The starting design is an antibody Fv set against a PAAR domain-containing protein from Paraburkholderia, and loops from both of its chains reach the target.

Target sequence: MAERAHIYEGDHTTAGGTVADGIDGTGYNGRRMGYIGAHVTCPACGTTGRIGKNGERFEQDWYGKVPALEGDFCLCACNPKPALIASLHAWAVGDGREDG

Starting design: VH: QVQLVQSGAEVKKPGASVKVSCKASGYNLTDYFLHWVRQAPGQRLEWMGWIDPEQGKTRYSQKFQDRVTITRDTSTTTAYMELSSLRSEDTAVYYCALFIYDEDGDYYGIWGQGTMVTVSS VL: DIVMTQSPDSLAVSLGERATINCKSSQSLLYSVDQKNYLAWYQQKPGQPPNLLIYWASTRASGVPDRFSGSGSGTDFTLTISSLQAEDVAVYYCHQFYGQELTFGGGTKVEIK

In silico complex, binder last:
Amino acid sequence: MAERAHIYEGDHTTAGGTVADGIDGTGYNGRRMGYIGAHVTCPACGTTGRIGKNGERFEQDWYGKVPALEGDFCLCACNPKPALIASLHAWAVGDGREDG
Amino acid sequence: QVQLVQSGAEVKKPGASVKVSCKASGYNLTDYFLHWVRQAPGQRLEWMGWIDPEQGKTRYSQKFQDRVTITRDTSTTTAYMELSSLRSEDTAVYYCALFIYDEDGDYYGIWGQGTMVTVSS
Amino acid sequence: DIVMTQSPDSLAVSLGERATINCKSSQSLLYSVDQKNYLAWYQQKPGQPPNLLIYWASTRASGVPDRFSGSGSGTDFTLTISSLQAEDVAVYYCHQFYGQELTFGGGTKVEIK
Repeated sequence: MAERAHIYEGDHTTAGGTVADGIDGTGYNGRRMGYIGAHVTCPACGTTGRIGKNGERFEQDWYGKVPALEGDFCLCACNPKPALIASLHAWAVGDGREDG
Repeated sequence: QVQLVQSGAEVKKPGASVKVSCKASGYNLTDYFLHWVRQAPGQRLEWMGWIDPEQGKTRYSQKFQDRVTITRDTSTTTAYMELSSLRSEDTAVYYCALFIYDEDGDYYGIWGQGTMVTVSS
Repeated sequence: DIVMTQSPDSLAVSLGERATINCKSSQSLLYSVDQKNYLAWYQQKPGQPPNLLIYWASTRASGVPDRFSGSGSGTDFTLTISSLQAEDVAVYYCHQFYGQELTFGGGTKVEIK
């Protein structure tokens, strides 16, 4: 089972984008946890996307929001969608994917 | 219900311009990029471009880049496509559409009813 | 641009029989990050806009009858109508949303034999 790190506010995408939102009441070293639907800026296409799921996850909702994981997508105007890159691997969860 | 309702048919002369409207309802216009696609009689669908309605940013197909302008008015929840320097080969049905890749990984294609634009002498 | 090529251009099928439509892309539509094929199928009836049938190459859109199925991966894709009904007379288009410019196949007209 592959473990995927949580995404935090300020984390980047493979297209140089930046996670611009997080879950109030959460954080690690002053940065809130990113979540599915959080805004992500994207300089490659010049639009703001939202975080979308890449695969299922077993993590509980946090204040009604689903935490984002490394490899989730920035749903901006880029095709194909850029992937999120975790900067912090202190907290990770299983996503149901197996190591290949 | 998500709906896209377009303006009525137009007849234009070569060299004129046409501006087609697309009224969005049943969702927040700024939630999704809005696309324009045309279909000449008996021909395949051709993508013309998109607009990010939140910020007004656009991207155009290289084929139409010099002649198409896509805009929006968020207060009336309406998008517009203007095509200039019309030629007879621009005779087509013009569609607005949403091609939505949602946050759960599902994909949707939602289309307006189409607007026939006829370019003739 | 990613060129989409459909075959055949037209197809006549008896009611209740199988219709098979092929679509080929000029490059792979498989995205390595999520292992999905960024291909959709649309049905278009005369005087109507296109209607989504299939996405991710094989996932049936909501409300689409079970007789419609999609298969294939990479560059070669197939739409199958397992038992053609009268209301299935339409033009069918494949559509890729992998590339920055969205492109469509030339269409396949399906008629009752």

Residues are numbered sequentially along each chain, with no antibody numbering scheme. Every structure and outcome here is computed, and none has been checked by experiment.

On one side of the site, heavy-chain Phe33 and Trp50 lie against the target's Thr47 and Ala77. From CDR-H3, heavy-chain Tyr101 meets target Leu75 and Lys81, while Glu103 and Asp104 form salt bridges with target Arg50 and Lys53, respectively. On the other side, light-chain Tyr31, Val33 and Asp34 of CDR-L1 gather around target Phe73, and light-chain Tyr98 and Gly99 of CDR-L3 reach the target loop at Asn79 and Pro80.

The first design changes heavy-chain Asp104 to Ser, and the edit is predicted to be damaging. The aspartate pairs with target Lys53, whereas the serine variant cannot be placed reliably on the target. Serine is short and neutral, so the missing salt bridge is the likely cause. The starting design remains the current lead.

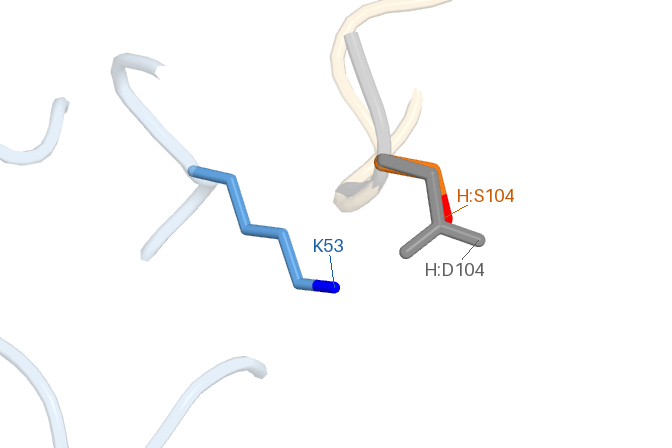
Heavy-chain Asp104 to Ser beside target Lys53, with the old side chain in gray, the new one in orange and the target in blue. The close-ups each come from a single predicted structure, whose polar contacts are dashed; a bond that most other predictions lack is treated as absent in the text.

Heavy-chain Asp52 to Leu is predicted to be severely damaging. This CDR-H2 aspartate only grazes target Thr47 and Thr48, yet with leucine no dependable binding geometry emerges. So faint a contact does not explain the loss, though a small polar residue may help shape the loop.

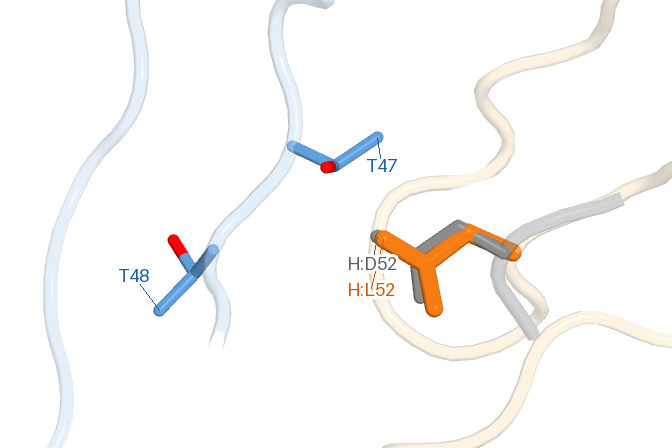
Heavy-chain Asp52 to Leu, overlaid on the earlier pose, near target Thr47 and Thr48.

Next, light-chain Asp34 goes to Lys, with a strongly damaging predicted effect. The aspartate rests against target Phe73, and the lysine variant has no trustworthy placement. The edit both reverses the charge and lengthens the side chain, and either could be unwelcome on a target face that carries several basic residues.

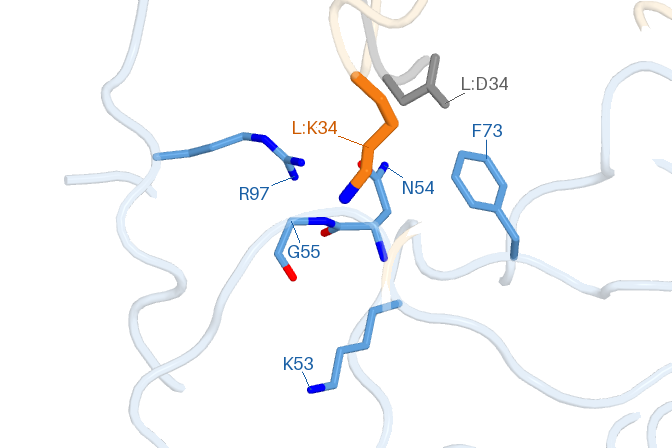
Light-chain Asp34 to Lys, overlaid on the earlier pose, with target Lys53, Asn54, Phe73 and Arg97.

One design combines heavy-chain Glu103 to Val, light-chain Tyr98 to Asn and light-chain Gly99 to Ser. The set is predicted to be very damaging, and its position on the target becomes uncertain. In the current lead, Glu103 touches target Ile36 and Gly37, pairs with Arg50 and makes a backbone hydrogen bond with Lys53. Tyr98 covers target Pro80, and the Gly99 backbone bonds to target Asn79. With all of these disturbed at once, no single edit can be blamed.

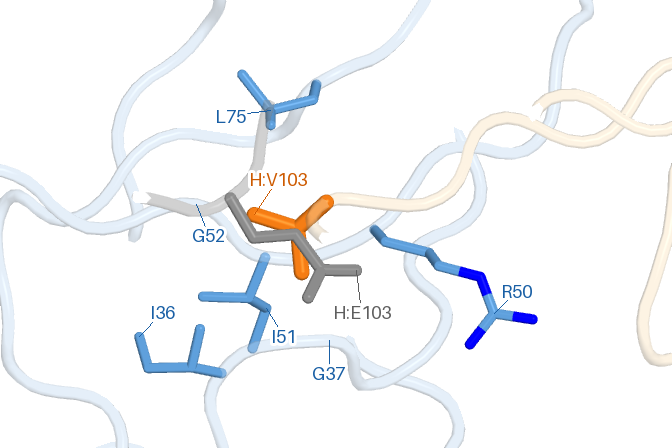
Heavy-chain Glu103 to Val among target Ile36, Gly37, Arg50 and Leu75.

Changing light-chain Asp34 to Tyr is predicted to be highly damaging. An aromatic ring might seem a natural partner for target Phe73, but the aspartate's contact gives way to an unresolved interface. Since a neutral replacement fares as poorly as a positive one, the position may need small size, negative charge or both.

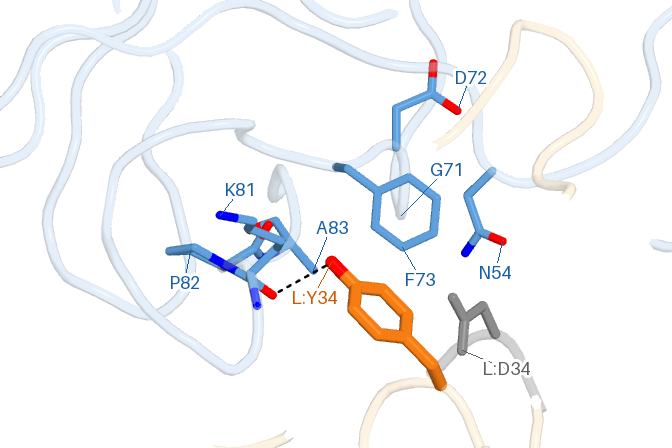
Light-chain Asp34 to Tyr with target Asn54, Gly71, Phe73 and Ala83.

Light-chain Tyr38 to Trp is predicted to be advantageous. The tyrosine has no consistent contact with the target, while the tryptophan lies against target Pro80 and Lys81. Its larger ring probably spans a gap, offering a flat surface to the proline ring and the lysine's hydrocarbon stretch. The hydrogen bond from light-chain Gly99 to target Asn79 disappears, evidently an affordable loss. This design becomes the current lead.

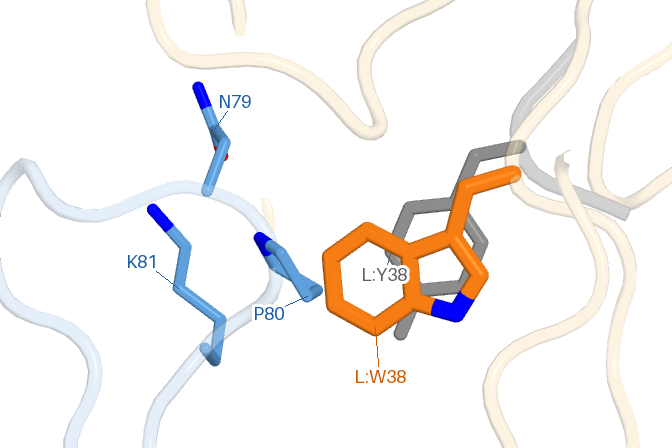
Light-chain Tyr38 to Trp beside target Asn79, Pro80 and Lys81.

For light-chain Val33 to Pro, the predicted effect is severely damaging. The valine nestles against target Phe73 and Ala83, and its backbone hydrogen-bonds to target Asn54. The proline variant finds no convincing fit. Proline lacks an amide hydrogen and restricts the backbone, so it may disrupt that bond or the shape of CDR-L1.

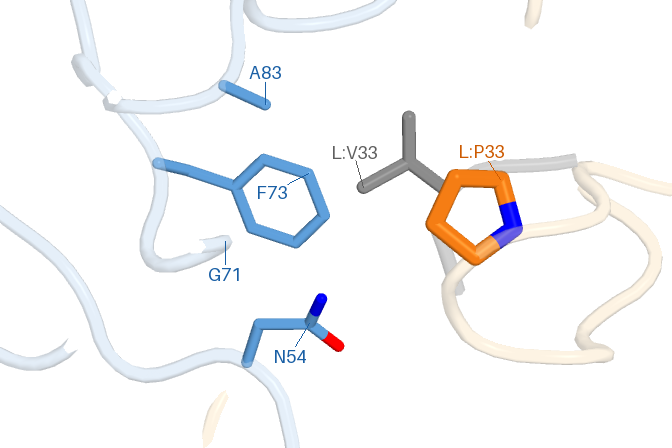
Light-chain Val33 to Pro, overlaid on the earlier pose, with target Asn54, Phe73 and Ala83.

Heavy-chain Tyr101 to Val, light-chain Tyr31 to Pro and light-chain Tyr98 to Asp arrive together and are predicted to be heavily damaging. In the current lead, Tyr101 touches target Phe73, Leu75 and Lys81. Tyr31 lies across target Phe73, Pro80 and Lys81, and Tyr98 meets Pro80. Without these rings the complex cannot be modelled with confidence. Stripping so much aromatic surface from one patch is a plausible cause, but the individual edits cannot be separated.

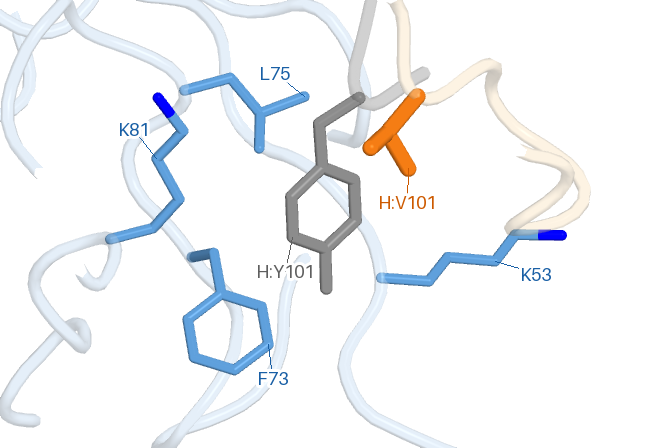
Heavy-chain Tyr101 to Val, overlaid on the earlier pose, with target Phe73, Leu75 and Lys81.

Heavy-chain Glu103 to Leu is predicted to be advantageous. The salt bridge with target Arg50 goes, but leucine leans on that same arginine, keeps the contact with Ile36 and picks up Gly37. The backbone hydrogen bond with target Lys53 survives, and light-chain Trp38 now also reaches target Phe73. Arginine has a nonpolar stem beneath its charged tip, and covering this surface may be worth more than a salt bridge that competes with water. The edit joins Trp38 in the current lead.

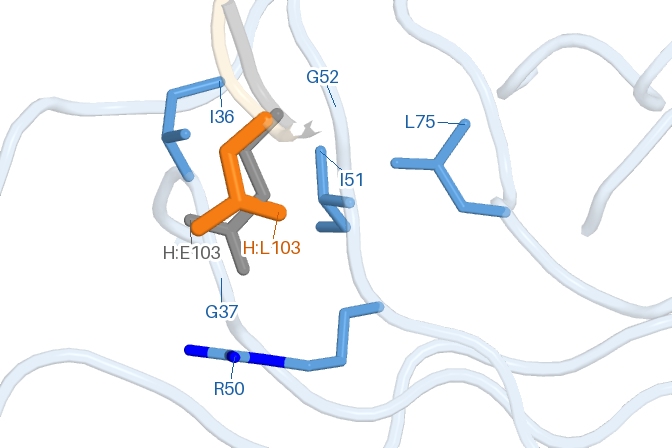
Heavy-chain Glu103 to Leu among target Ile36, Gly37, Arg50 and Leu75.

Light-chain Phe97 to Asn is predicted to be tolerated, with essentially no change. The phenylalanine only brushes target Asn79, and the asparagine brushes Asn79 and Pro80. Elsewhere, heavy-chain Tyr101 lets go of target Phe73 and Leu75, and heavy-chain Leu103 of Ile36, which suggests those contacts are not decisive. With no gain, the current lead keeps its phenylalanine.

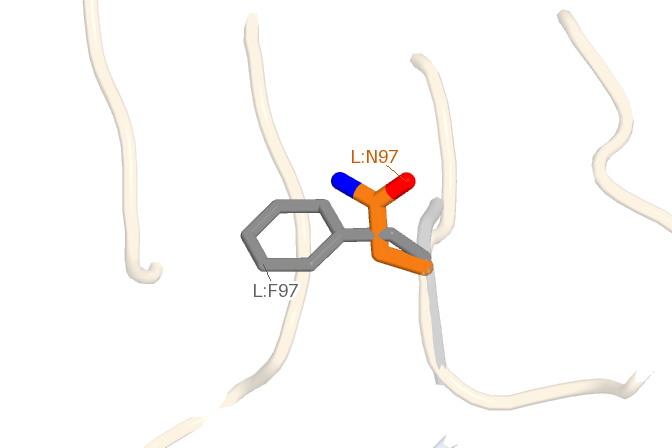
Light-chain Phe97 to Asn, with no target residue near enough to be drawn.

With light-chain Asp34 to Leu, the prediction is strongly damaging. The aspartate's contact with target Phe73 is again replaced by an unreliable placement. Positive, aromatic and aliphatic replacements have now all fared badly, suggesting a need that extra hydrocarbon cannot meet, perhaps in holding the shape of CDR-L1.

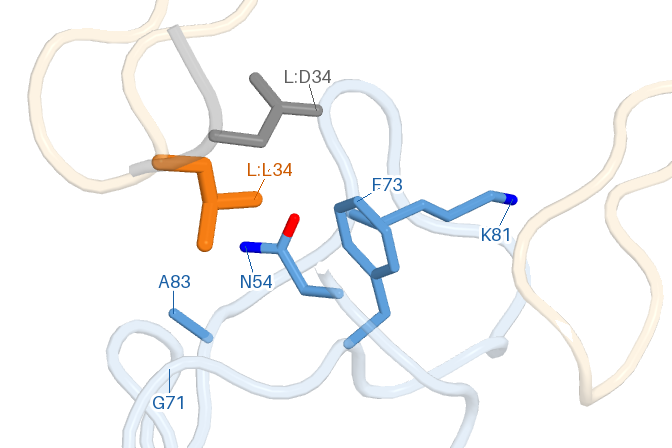
Light-chain Asp34 to Leu with target Asn54, Gly71, Phe73 and Ala83.

Another design joins heavy-chain Tyr32 to Glu and Phe33 to Asn with light-chain Asp34 to Leu. The combination is predicted to be very damaging, although it does make new contacts. Glu32 forms a salt bridge with target Lys81 where the tyrosine had no stable partner. Leu34 touches target Gly71 and Ala83 as well as Phe73, which light-chain Trp56 also reaches.

Across the site, however, Asn33 only skims target Ala77, where the phenylalanine covered Thr47, Cys76 and Ala77. Heavy-chain Trp50 and Asp52 also lose their hold on that patch. Leu34 is a suspect because it is damaging alone, but the blame cannot be divided here. New contacts do not guarantee a better predicted interface.

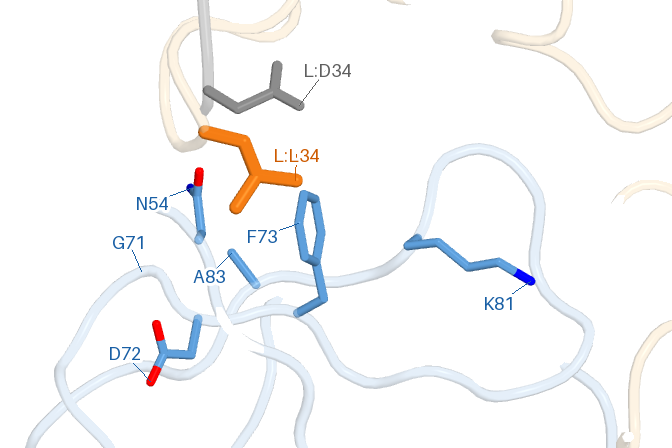
Light-chain Asp34 to Leu in the combined design, with target Gly71, Phe73, Lys81 and Ala83.

Heavy-chain Phe33 to Asn, heavy-chain Tyr101 to Asn and light-chain Phe97 to Asn are together predicted to be advantageous. Asn33 trades the ring's contacts with target Thr47, Cys76 and Ala77 for a faint touch on Ala77. Asn101 keeps target Lys81 but gives up Phe73 and Leu75. Asn97 stays at the fringe of target Asn79 and Pro80, and heavy-chain Leu103 slips off target Ile36.

These thinner contacts do not explain the gain. The edit at light-chain 97 is neutral alone, and neither heavy-chain edit is tested singly, so the credit belongs to the set. All three pass into the current lead.

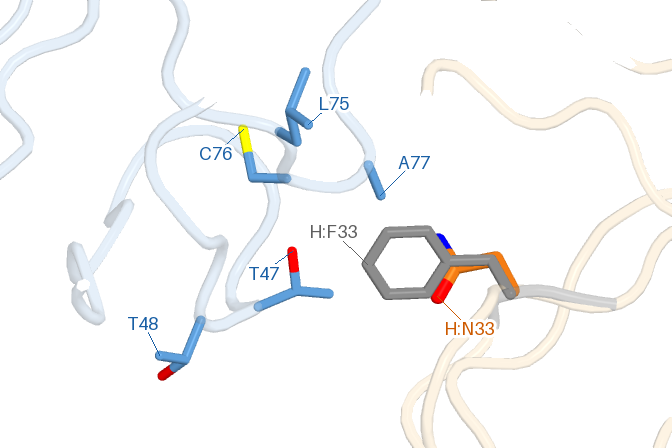
Heavy-chain Phe33 to Asn near target Thr47, Cys76 and Ala77.

Light-chain Tyr31 to Leu is predicted to be severely damaging. The tyrosine spreads over target Phe73, Pro80 and Lys81 and hydrogen-bonds to the Lys81 backbone, while the leucine variant has no well-defined fit. Leucine offers neither a flat ring nor a hydroxyl, and either could matter. The earlier proline at this position lacks both too.

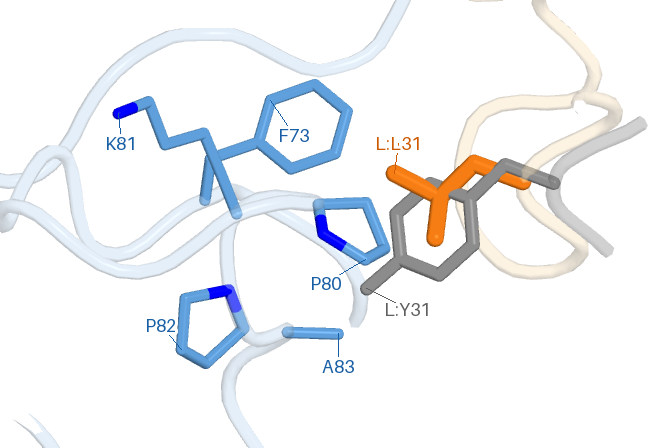
Light-chain Tyr31 to Leu, overlaid on the earlier pose, with target Phe73, Pro80 and Lys81.

Turning light-chain Tyr98 to Pro has a highly damaging predicted effect. The tyrosine sits against target Pro80, and without it the antibody's placement is again doubtful. Aromatic rings pair well with proline, and losing that pairing would also fit the combined designs with Asn or Asp here. A proline in CDR-L3 may distort the loop as well.

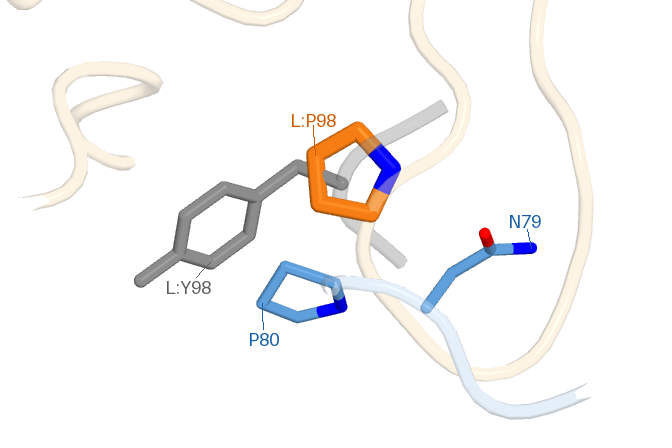
Light-chain Tyr98 to Pro, overlaid on the earlier pose, beside target Asn79 and Pro80.

The best design overall carries heavy-chain Phe33 to Asn, Tyr101 to Asn and Glu103 to Leu, with light-chain Tyr38 to Trp and Phe97 to Asn. It is predicted to be far better than the start, and its interface is modelled with confidence.

Final design: VH: QVQLVQSGAEVKKPGASVKVSCKASGYNLTDYNLHWVRQAPGQRLEWMGWIDPEQGKTRYSQKFQDRVTITRDTSTTTAYMELSSLRSEDTAVYYCALFINDLDGDYYGIWGQGTMVTVSS VL: DIVMTQSPDSLAVSLGERATINCKSSQSLLYSVDQKNWLAWYQQKPGQPPNLLIYWASTRASGVPDRFSGSGSGTDFTLTISSLQAEDVAVYYCHQNYGQELTFGGGTKVEIK

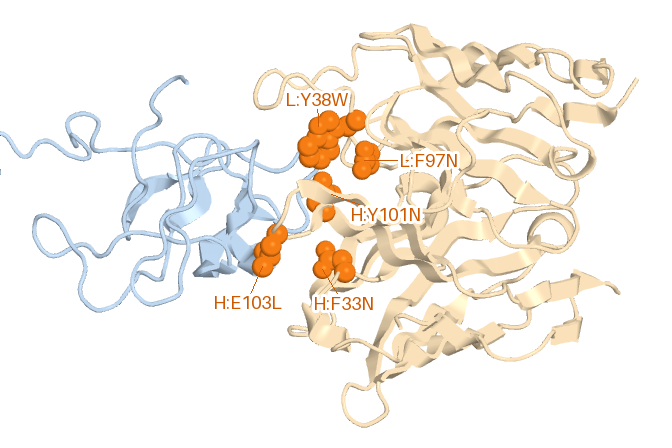
The whole final complex, with the target in pale blue, the binder in pale orange and the side chains that differ from the start as orange spheres.

The predictions favor aromatic cover for the target's Phe73, Pro80 and Lys81, supplied by light-chain Tyr31, Trp38 and Tyr98. Beside these, they favor keeping light-chain Val33, with its backbone bond to target Asn54, and the small, acidic Asp34. In CDR-H3, they prefer leucine at heavy-chain 103 against target Gly37 and Arg50, next to an Asp104 that pairs with target Lys53. Heavy-chain Trp50 and Asp52 hold the edge at target Thr47, while heavy-chain 33 and 101 and light-chain 97 do well with asparagine when changed together.

The edits to avoid, by these predictions, are larger residues at light-chain 34, proline at light-chain 33 or 98, leucine at light-chain 31 or heavy-chain 52, and loss of the charge at heavy-chain 104.